# An antibody Fv against the sulfur carrier protein ThiS

Target, bacterial sulfur carrier protein ThiS: MKLTINGEAREVDKVNTVGELLPALGLDARQVVVELNQAVIKRNDVDQTPIHENDCLEILRFVGGG

Starting Fv, with its heavy (H:) and light (L:) chains each numbered sequentially: VH: QVQLQESGPGLVKPSETLSLTCTVSGGSIEGGLYSWGWIRQPPGKGLEWIGSIFFDDLTSYNPSLKSRVTISVDTSKNQFSLKMNSMTAADTAVYYCARLELTPSAGRPNTLEAHIDYWGQGTLVTVSS VL: QSALTQPPSVSGAPGQRVAISCTGSSANIGAGYDVHWYQQLPRTAPKLLIYGNSKRPSGVPDRFSGSQSGTSASLVITGLQPEDEADYFCQSYDDSLDATVFGTGTKVTVL

Predicted starting complex, target first:
Amino acid sequence: MKLTINGEAREVDKVNTVGELLPALGLDARQVVVELNQAVIKRNDVDQTPIHENDCLEILRFVGGG
Amino acid sequence: QVQLQESGPGLVKPSETLSLTCTVSGGSIEGGLYSWGWIRQPPGKGLEWIGSIFFDDLTSYNPSLKSRVTISVDTSKNQFSLKMNSMTAADTAVYYCARLELTPSAGRPNTLEAHIDYWGQGTLVTVSS
Amino acid sequence: QSALTQPPSVSGAPGQRVAISCTGSSANIGAGYDVHWYQQLPRTAPKLLIYGNSKRPSGVPDRFSGSQSGTSASLVITGLQPEDEADYFCQSYDDSLDATVFGTGTKVTVL
Repeated sequence: MKLTINGEAREVDKVNTVGELLPALGLDARQVVVELNQAVIKRNDVDQTPIHENDCLEILRFVGGG
Repeated sequence: QVQLQESGPGLVKPSETLSLTCTVSGGSIEGGLYSWGWIRQPPGKGLEWIGSIFFDDLTSYNPSLKSRVTISVDTSKNQFSLKMNSMTAADTAVYYCARLELTPSAGRPNTLEAHIDYWGQGTLVTVSS
Repeated sequence: QSALTQPPSVSGAPGQRVAISCTGSSANIGAGYDVHWYQQLPRTAPKLLIYGNSKRPSGVPDRFSGSQSGTSASLVITGLQPEDEADYFCQSYDDSLDATVFGTGTKVTVL
């Protein structure tokens, strides 16, 4: 499936949710902030948040009391 | 204008638990790229980060304090809290609550860094027998 | 042994320029983490002065400026005024400590 991640077009193996995408990218929801189509996703919602073809994600690490 | 106010006892006996609450007014604790934190300052000394919490309950703690610190959030009351077990005289300090704003790092790609954009007034906590 | 070291004090006459260093290491400023600065007026809470190395929040006069190079950062106050007499702290993140770290603090005295 095709996604835009951090401003770059990427082709990834098909996943259904944000909760499936993060491990496929080698990421842990506890270490990042995720915006899906400009909406911040609650960490408890990642397994219920669907991903569709051509979705735009910003996936950012945080430090310093984040 | 966001304002933060600490509340809790000013005197704690050695070995007991400190419990402080921060009330947020002029803005919501939910939403945005913010976390909510506690910092302390022993009298006449520097600042020490204790920890922080996002509104969705994700916490970060100073590793040197982590074993005895719990930070919690109550979004329905627009409050967050600090509990610190096993207090000693070395824990005597002014305790500040704070809003931490996450902004893009200049030097690290795909990274947000926290700085403190609003501080509470501070409350002195004395640990004395 | 502080992760961020500052001079204990600096002084200047009104109208002069003072600079406050924040000396870090490859584990913090040298790893690319930003430096933030706080002003603490006597007997008050700290307030944000500079974030992201050099950005001023609304309401901070442009006579305050910040910069970063290598493993160190600097806060510069030009046109020093009596109300600038305060303690100043830098802040960054340290990879080896896995923690937010504050500088040792600098007292600015206006002569």

Every structure here, and every gain, loss or lack of change in binding, was computed rather than measured.

## Step 1: H:p.Asp56Asn/H:p.Thr111Ala

With H:p.Asp56Asn/H:p.Thr111Ala, the binder was expected to bind less tightly than the starting design, our first baseline. H:Asp56, in CDR-H2, had formed a salt bridge with target Arg43 and a hydrogen bond to its backbone. The neutral asparagine made neither and lay against target Lys42. In CDR-H3, alanine gave up the packing of H:Thr111 on target Val63. The lost charge was a plausible cause, though either mutation could have contributed.

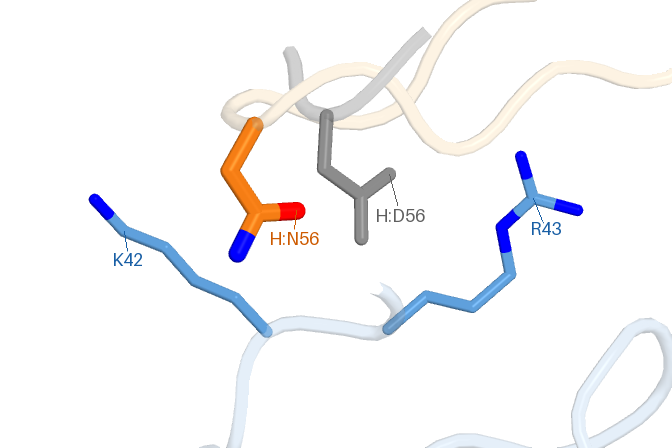
H:p.Asp56Asn beside target Lys42 and Arg43, with the old side chain gray, the new one orange and target residues blue. The close-ups each come from a single predicted structure, whose polar contacts are dashed; the discussion ignores those that don't recur across predictions.

## Step 2: H:p.Leu33Met/H:p.Ala114His

For this binder, H:p.Leu33Met/H:p.Ala114His was predicted to be binding-neutral, and the baseline stood. Methionine in CDR-H1 packed on target Val33 as leucine had, one hydrophobic side chain replacing another. Histidine in CDR-H3 lost the alanine's backbone hydrogen bond to target Val63 and its contact with Gly64, while H:Ser60 picked up Gly64, perhaps in compensation.

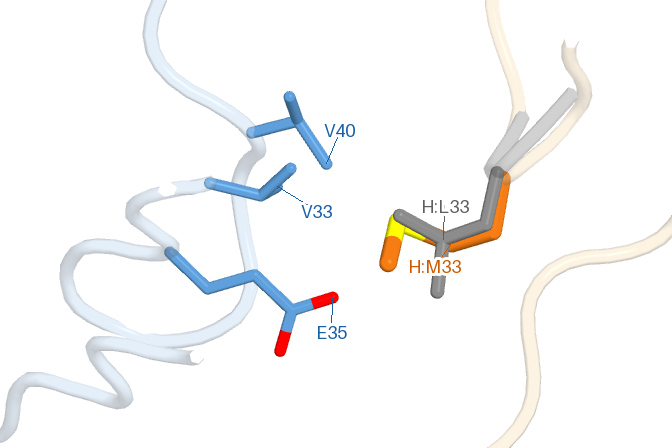
H:p.Leu33Met with target Val33, Glu35 and Val40.

## Step 3: H:p.Ser35Leu/H:p.Leu58Thr

Next to the baseline, the H:p.Ser35Leu/H:p.Leu58Thr variant bound worse in the model. H:Leu58, in CDR-H2, had spanned target Arg30, Arg43 and Phe62; the shorter threonine reached only Arg43, albeit with a hydrogen bond. In CDR-H1, leucine traded the hydrogen bond from H:Ser35 to the target Gly65 backbone for packing on Gly64. H:Phe54 also left target Phe62, so thinner hydrophobic cover there may have mattered.

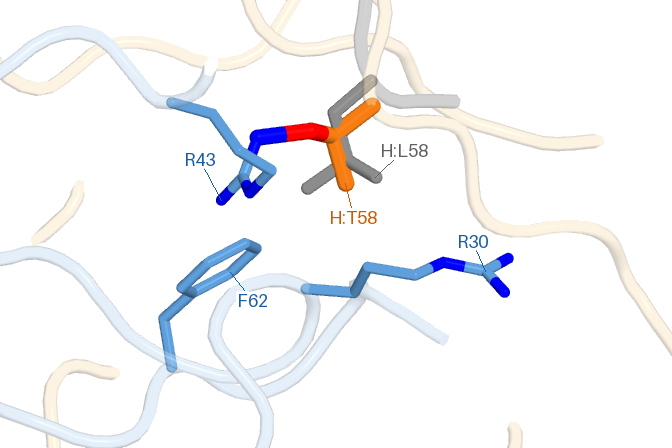
H:p.Leu58Thr with target Arg30, Arg43 and Phe62.

## Step 4: H:p.Ser35Asn/H:p.Asn110Tyr

Checked in silico, H:p.Ser35Asn/H:p.Asn110Tyr looked like a downgrade. Tyrosine in CDR-H3 simply reproduced the contacts of H:Asn110, packing on target Asn6 and pairing backbone to backbone with Arg61. H:Asn35 exchanged the serine's bond to target Gly65 for contact with Phe62, from which H:Phe54 again withdrew. The two mutations' effects could not be separated.

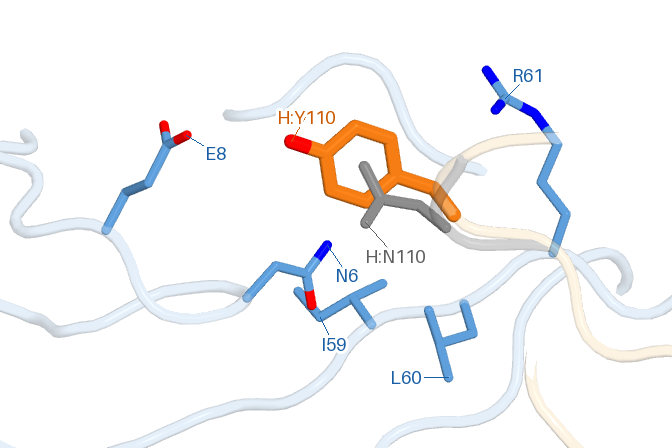
H:p.Asn110Tyr with target Asn6, Glu8, Ile59, Leu60 and Arg61.

## Step 5: H:p.Pro104Arg

The H:p.Pro104Arg variant seemed, by prediction, to bind more strongly, and it became the baseline. The CDR-H3 proline had made no lasting contact. Arginine formed a salt bridge with target Glu58 and packed on Leu60 of the same strand. A long basic side chain probably suited this spot because it offered both a charged tip for the carboxylate and an aliphatic stem for the leucine.

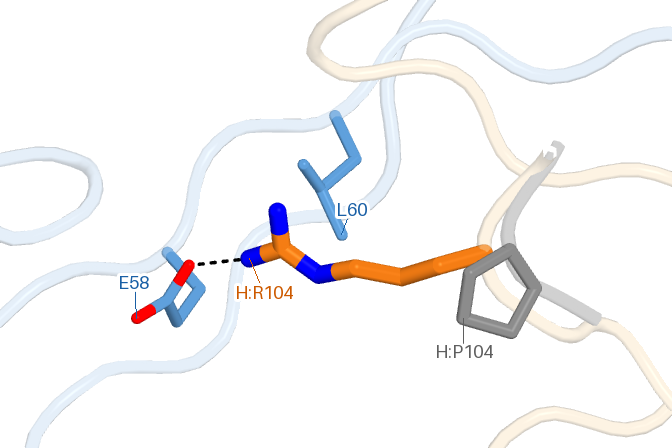
H:p.Pro104Arg with target Glu58 and Leu60.

## Step 6: H:p.Leu58Gln/H:p.Leu112Asp

With H:p.Leu58Gln/H:p.Leu112Asp, the binder was expected to bind far less tightly. H:Leu112, in CDR-H3, had nestled among target Val33, Leu60 and Phe62 while its backbone bonded to Arg61 and Val63. Aspartate retained only Leu60 and the Arg61 bond. H:Gln58 hydrogen-bonded to the target Arg30 backbone but left Phe62, and H:Asp56 lost its salt bridge. Putting polar groups, one of them charged, against a greasy surface likely cost more in desolvation than it returned.

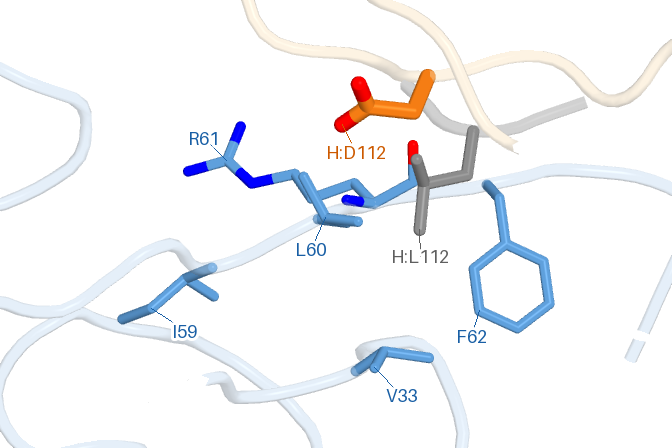
H:p.Leu112Asp with target Val33, Ile59, Leu60, Arg61 and Phe62.

## Step 7: H:p.Leu58Asn/H:p.Leu112Phe

For this binder, H:p.Leu58Asn/H:p.Leu112Phe was predicted to hinder binding. Asparagine only grazed target Arg30, Arg43 and Phe62, where leucine had packed. H:Phe112 preserved the backbone bonds and the contact with target Leu60, but lost Val33 and Phe62. Both positions had thus let go of Phe62, which may explain the decline.

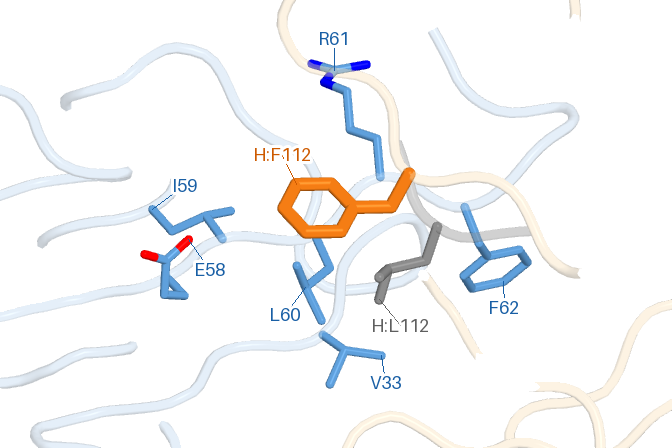
H:p.Leu112Phe with target Val33, Glu58, Ile59, Leu60, Arg61 and Phe62.

## Step 8: H:p.Asn110Gln/H:p.Leu112Phe

Next to the baseline, the H:p.Asn110Gln/H:p.Leu112Phe variant was predicted to bind worse. Glutamine kept the backbone bond to target Arg61, and this time phenylalanine kept all the leucine's partners. Only the packing of H:Asp56 on target Arg43 disappeared, so the contacts explained little. Phenylalanine had featured in both of these steps, hinting at a poorer fit than leucine, but it was never tested alone.

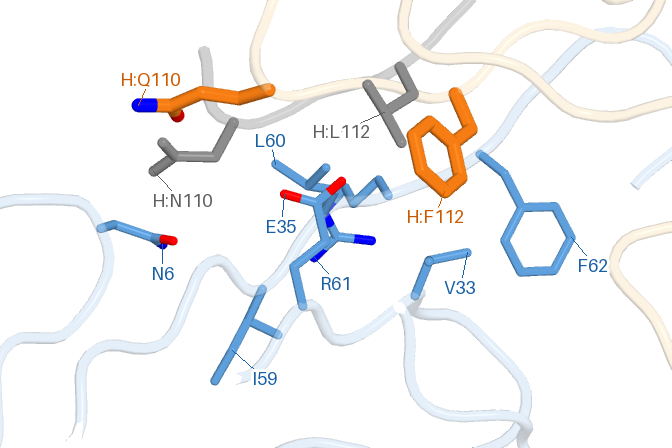
H:p.Asn110Gln/H:p.Leu112Phe with target Asn6, Val33, Glu35, Ile59, Leu60, Arg61 and Phe62.

## Step 9: H:p.Asn110Arg

In silico, H:p.Asn110Arg looked like a wash, and it was not kept. Beyond the existing backbone bond to target Arg61, arginine added hydrogen bonds to Asn6, packing on Asn6 and Leu60, and a salt bridge to Glu58. However, H:Asp56 and H:Ala114 lost their bonds to the target backbone. Those losses may have offset the gains, and with H:Arg104 already engaging Glu58, another cation perhaps had little to add.

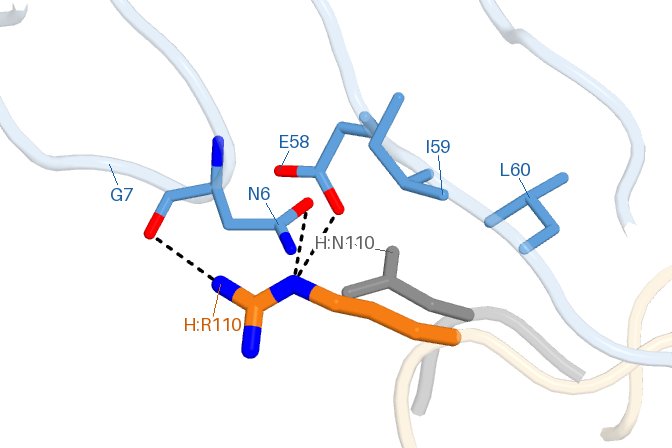
H:p.Asn110Arg with target Asn6, Gly7, Glu58, Ile59 and Leu60, the old binder laid onto the new pose.

## Step 10: H:p.Ala114Ser

The modelled H:p.Ala114Ser variant seemed to bind about as strongly as the baseline, which stayed in place. Like histidine earlier, serine lost the backbone bond to target Val63 and the packing on Gly64. L:Thr100 also lost its bond to target Gly65. These contacts with the target's flexible tail apparently counted for little.

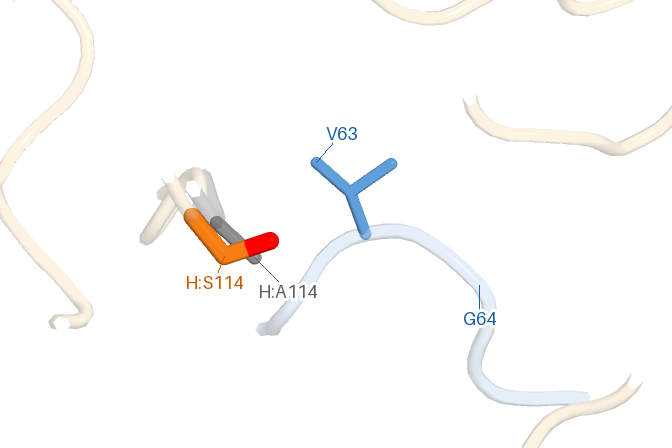
H:p.Ala114Ser with target Val63 and Gly64.

## Step 11: H:p.Leu100Val/H:p.Arg104Lys

With H:p.Leu100Val/H:p.Arg104Lys, the binder was expected to bind more tightly, and both CDR-H3 mutations were carried forward. Lysine kept the salt bridge to target Glu58 without arginine's packing on Leu60, suggesting that charge was the main requirement. Valine no longer reached target Gly65 as leucine had. Contacts were lost elsewhere too, so they did not account for the gain.

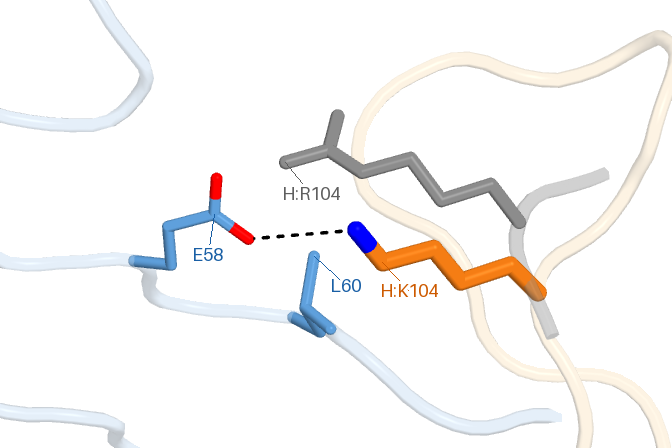
H:p.Arg104Lys with target Glu58 and Leu60.

## Step 12: H:p.Ser60Tyr

For this binder, H:p.Ser60Tyr was predicted to hinder binding. The CDR-H2 serine had only brushed target Gly65 and Gly66, whereas tyrosine packed on Phe62 and Gly64. No lost contact explained the result, although the ring may have crowded the space beside the target's tail.

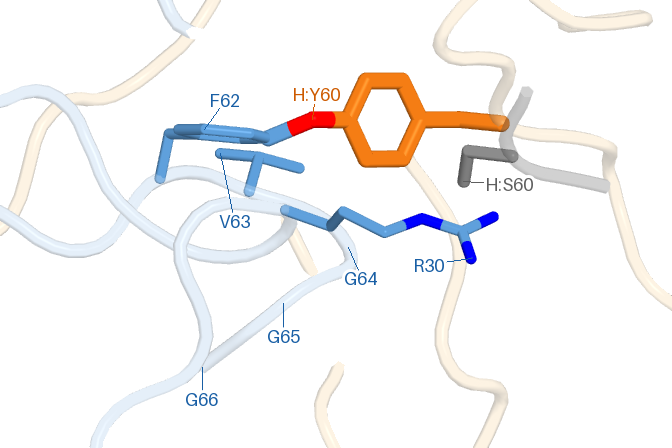
H:p.Ser60Tyr with target Arg30, Phe62, Val63, Gly64, Gly65 and Gly66.

## Step 13: H:p.Ser35Gln/H:p.Gly107Ser

Next to the baseline, the H:p.Ser35Gln/H:p.Gly107Ser variant bound better in the model and replaced it. H:Ser35 had by now been making only marginal contact with target Gly65, and glutamine sat just as loosely by Phe62. Position H:107, in CDR-H3, had no steady contact before or after. Any benefit was probably indirect: H:Phe54, H:Phe55 and H:Asp56 gained packing on target Val33, Val40 and Lys42, respectively, while several contacts with the tail faded.

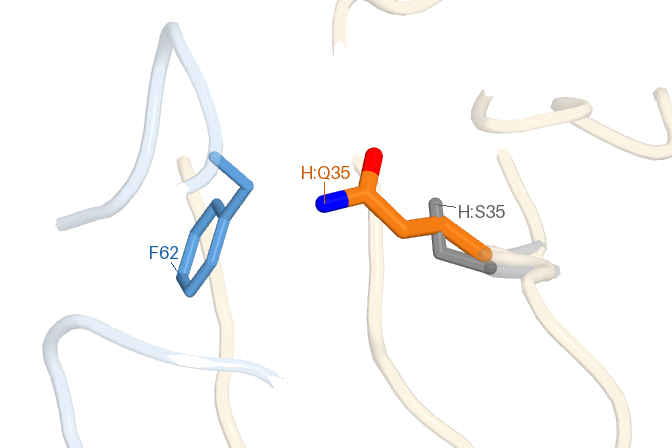
H:p.Ser35Gln with target Phe62, the old binder laid onto the new pose.

## Step 14: H:p.Glu30Ser/H:p.Lys104Arg/L:p.Asp95Ser

Checked in silico, H:p.Glu30Ser/H:p.Lys104Arg/L:p.Asp95Ser looked like a wash, leaving the baseline unchanged. H:Lys104 had come to pack on target Leu60 as well as pairing with Glu58, and arginine did the same. Serine removed only a glancing contact between H:Glu30, in CDR-H1, and target Lys42. Position L:95, in CDR-L3, made no steady contact with either side chain.

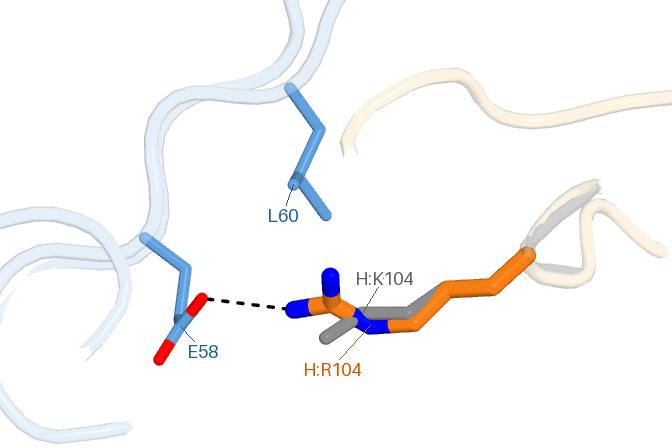
H:p.Lys104Arg with target Glu58 and Leu60.

## Step 15: H:p.Lys104Arg/H:p.Ala114Pro/H:p.His115Pro

The H:p.Lys104Arg/H:p.Ala114Pro/H:p.His115Pro variant seemed, by prediction, to bind more strongly, and it became the baseline. Arginine again matched lysine's contacts. H:Pro114 packed on target Val63, where alanine had drifted out of contact, and position H:115 remained off the interface. H:Thr111 gained target Phe62, and H:Glu30 formed a salt bridge with Lys42. The adjacent prolines may have stiffened CDR-H3 in a favorable shape, but no variant isolated them.

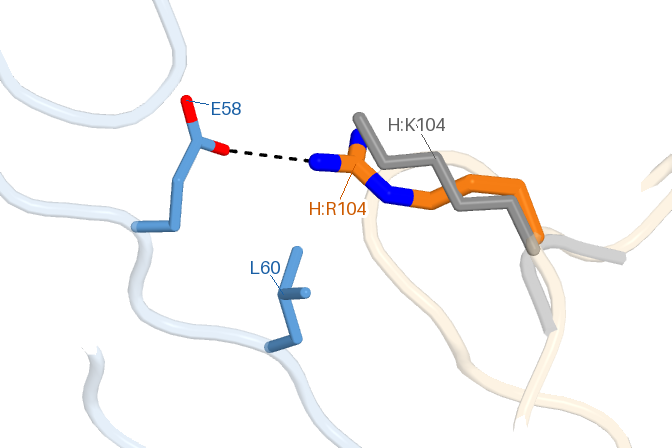
H:p.Lys104Arg with target Glu58 and Leu60.

## Step 16: H:p.Asp56Leu

With H:p.Asp56Leu, the binder was expected to bind far less tightly. Aspartate had packed on target Lys42 and Arg43, bonded to the Arg43 backbone and paired with its charge; leucine made no stable contact. Neighboring H:Asp57 took over the salt bridge without rescuing the design, and H:Glu30 lost its own to Lys42. Together with the earlier asparagine, this single mutation argued that the basic patch needed a carboxylate at this particular position.

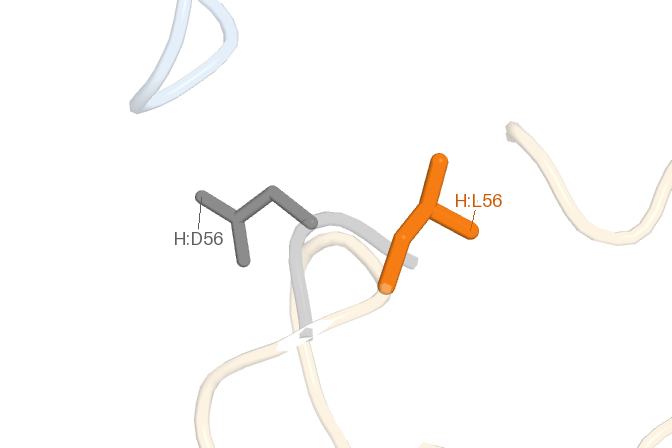
H:p.Asp56Leu, the old binder laid onto the new pose, with no target residue near enough to draw.

## Step 17: H:p.Phe54Ile/H:p.Leu58Tyr/H:p.Pro114Ala

For this binder, H:p.Phe54Ile/H:p.Leu58Tyr/H:p.Pro114Ala was predicted to hinder binding severely. Isoleucine in CDR-H2 lost the phenylalanine's packing on target Val33 and Phe62. H:Tyr58 lay on target Lys42 and Arg43, abandoning Arg30 and Phe62, and H:Ala114 scarcely reached Val63. The binder also shifted on the target. Lost hydrophobic packing was the likely cause, though no one mutation could be blamed.

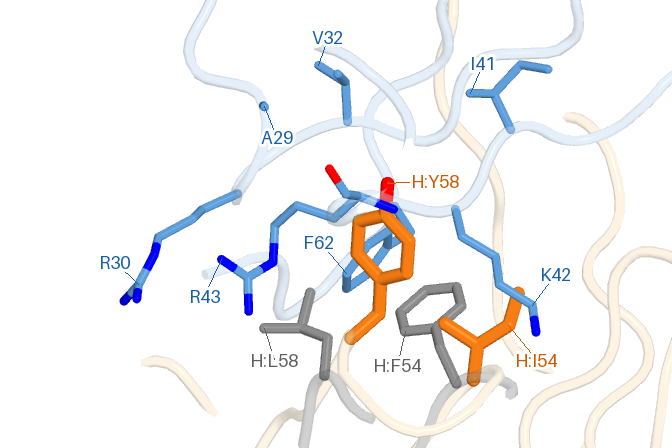
H:p.Phe54Ile/H:p.Leu58Tyr with target Ala29, Arg30, Val32, Ile41, Lys42, Arg43 and Phe62.

## The final design

The best design came from step 15 and carried H:p.Ser35Gln/H:p.Leu100Val/H:p.Pro104Arg/H:p.Gly107Ser/H:p.Ala114Pro/H:p.His115Pro. It was predicted to bind far better than the starting Fv, with a confidently modelled interface.

Final sequence: VH: QVQLQESGPGLVKPSETLSLTCTVSGGSIEGGLYQWGWIRQPPGKGLEWIGSIFFDDLTSYNPSLKSRVTISVDTSKNQFSLKMNSMTAADTAVYYCARVELTRSASRPNTLEPPIDYWGQGTLVTVSS VL: QSALTQPPSVSGAPGQRVAISCTGSSANIGAGYDVHWYQQLPRTAPKLLIYGNSKRPSGVPDRFSGSQSGTSASLVITGLQPEDEADYFCQSYDDSLDATVFGTGTKVTVL

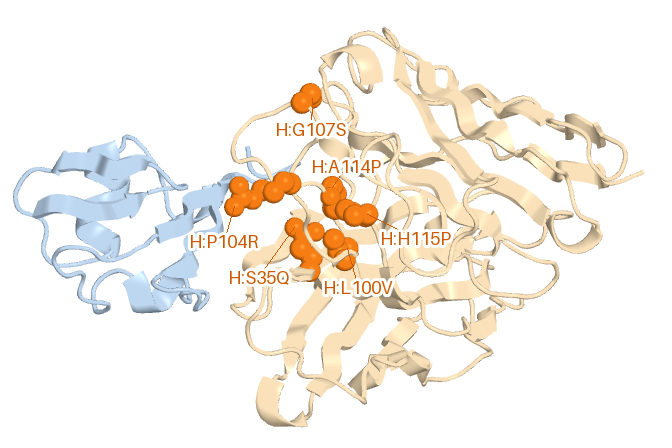
The final complex, with the target pale blue, the binder pale orange and side chains that differ from the start as orange spheres.

## What ThiS wants from a binder

The predictions favored hydrophobic cover on target Val33, Leu60 and Phe62, supplied by H:Leu112, H:Phe54 and H:Leu58, with H:Leu33 alongside. The CDR-H3 backbone at H:110 and H:112 paired with target Arg61 and Val63, and H:Pro114, L:Tyr33 and L:Tyr93 packed on Val63.

Around this core they favored complementary charge: aspartate at H:56 for target Arg43, and arginine or lysine at H:104 for target Glu58. These preferences had the clearest support, since each position was tested by a single mutation.

They disfavored removing the H:56 carboxylate or putting a bulky ring at H:60. Every variant that replaced H:Phe54, H:Leu58 or H:Leu112 also fared worse, with polar or nonpolar substitutes alike, though always alongside other mutations. Extra contacts from H:110 brought no predicted gain, and hydrogen bonds to the target's terminal glycines appeared dispensable.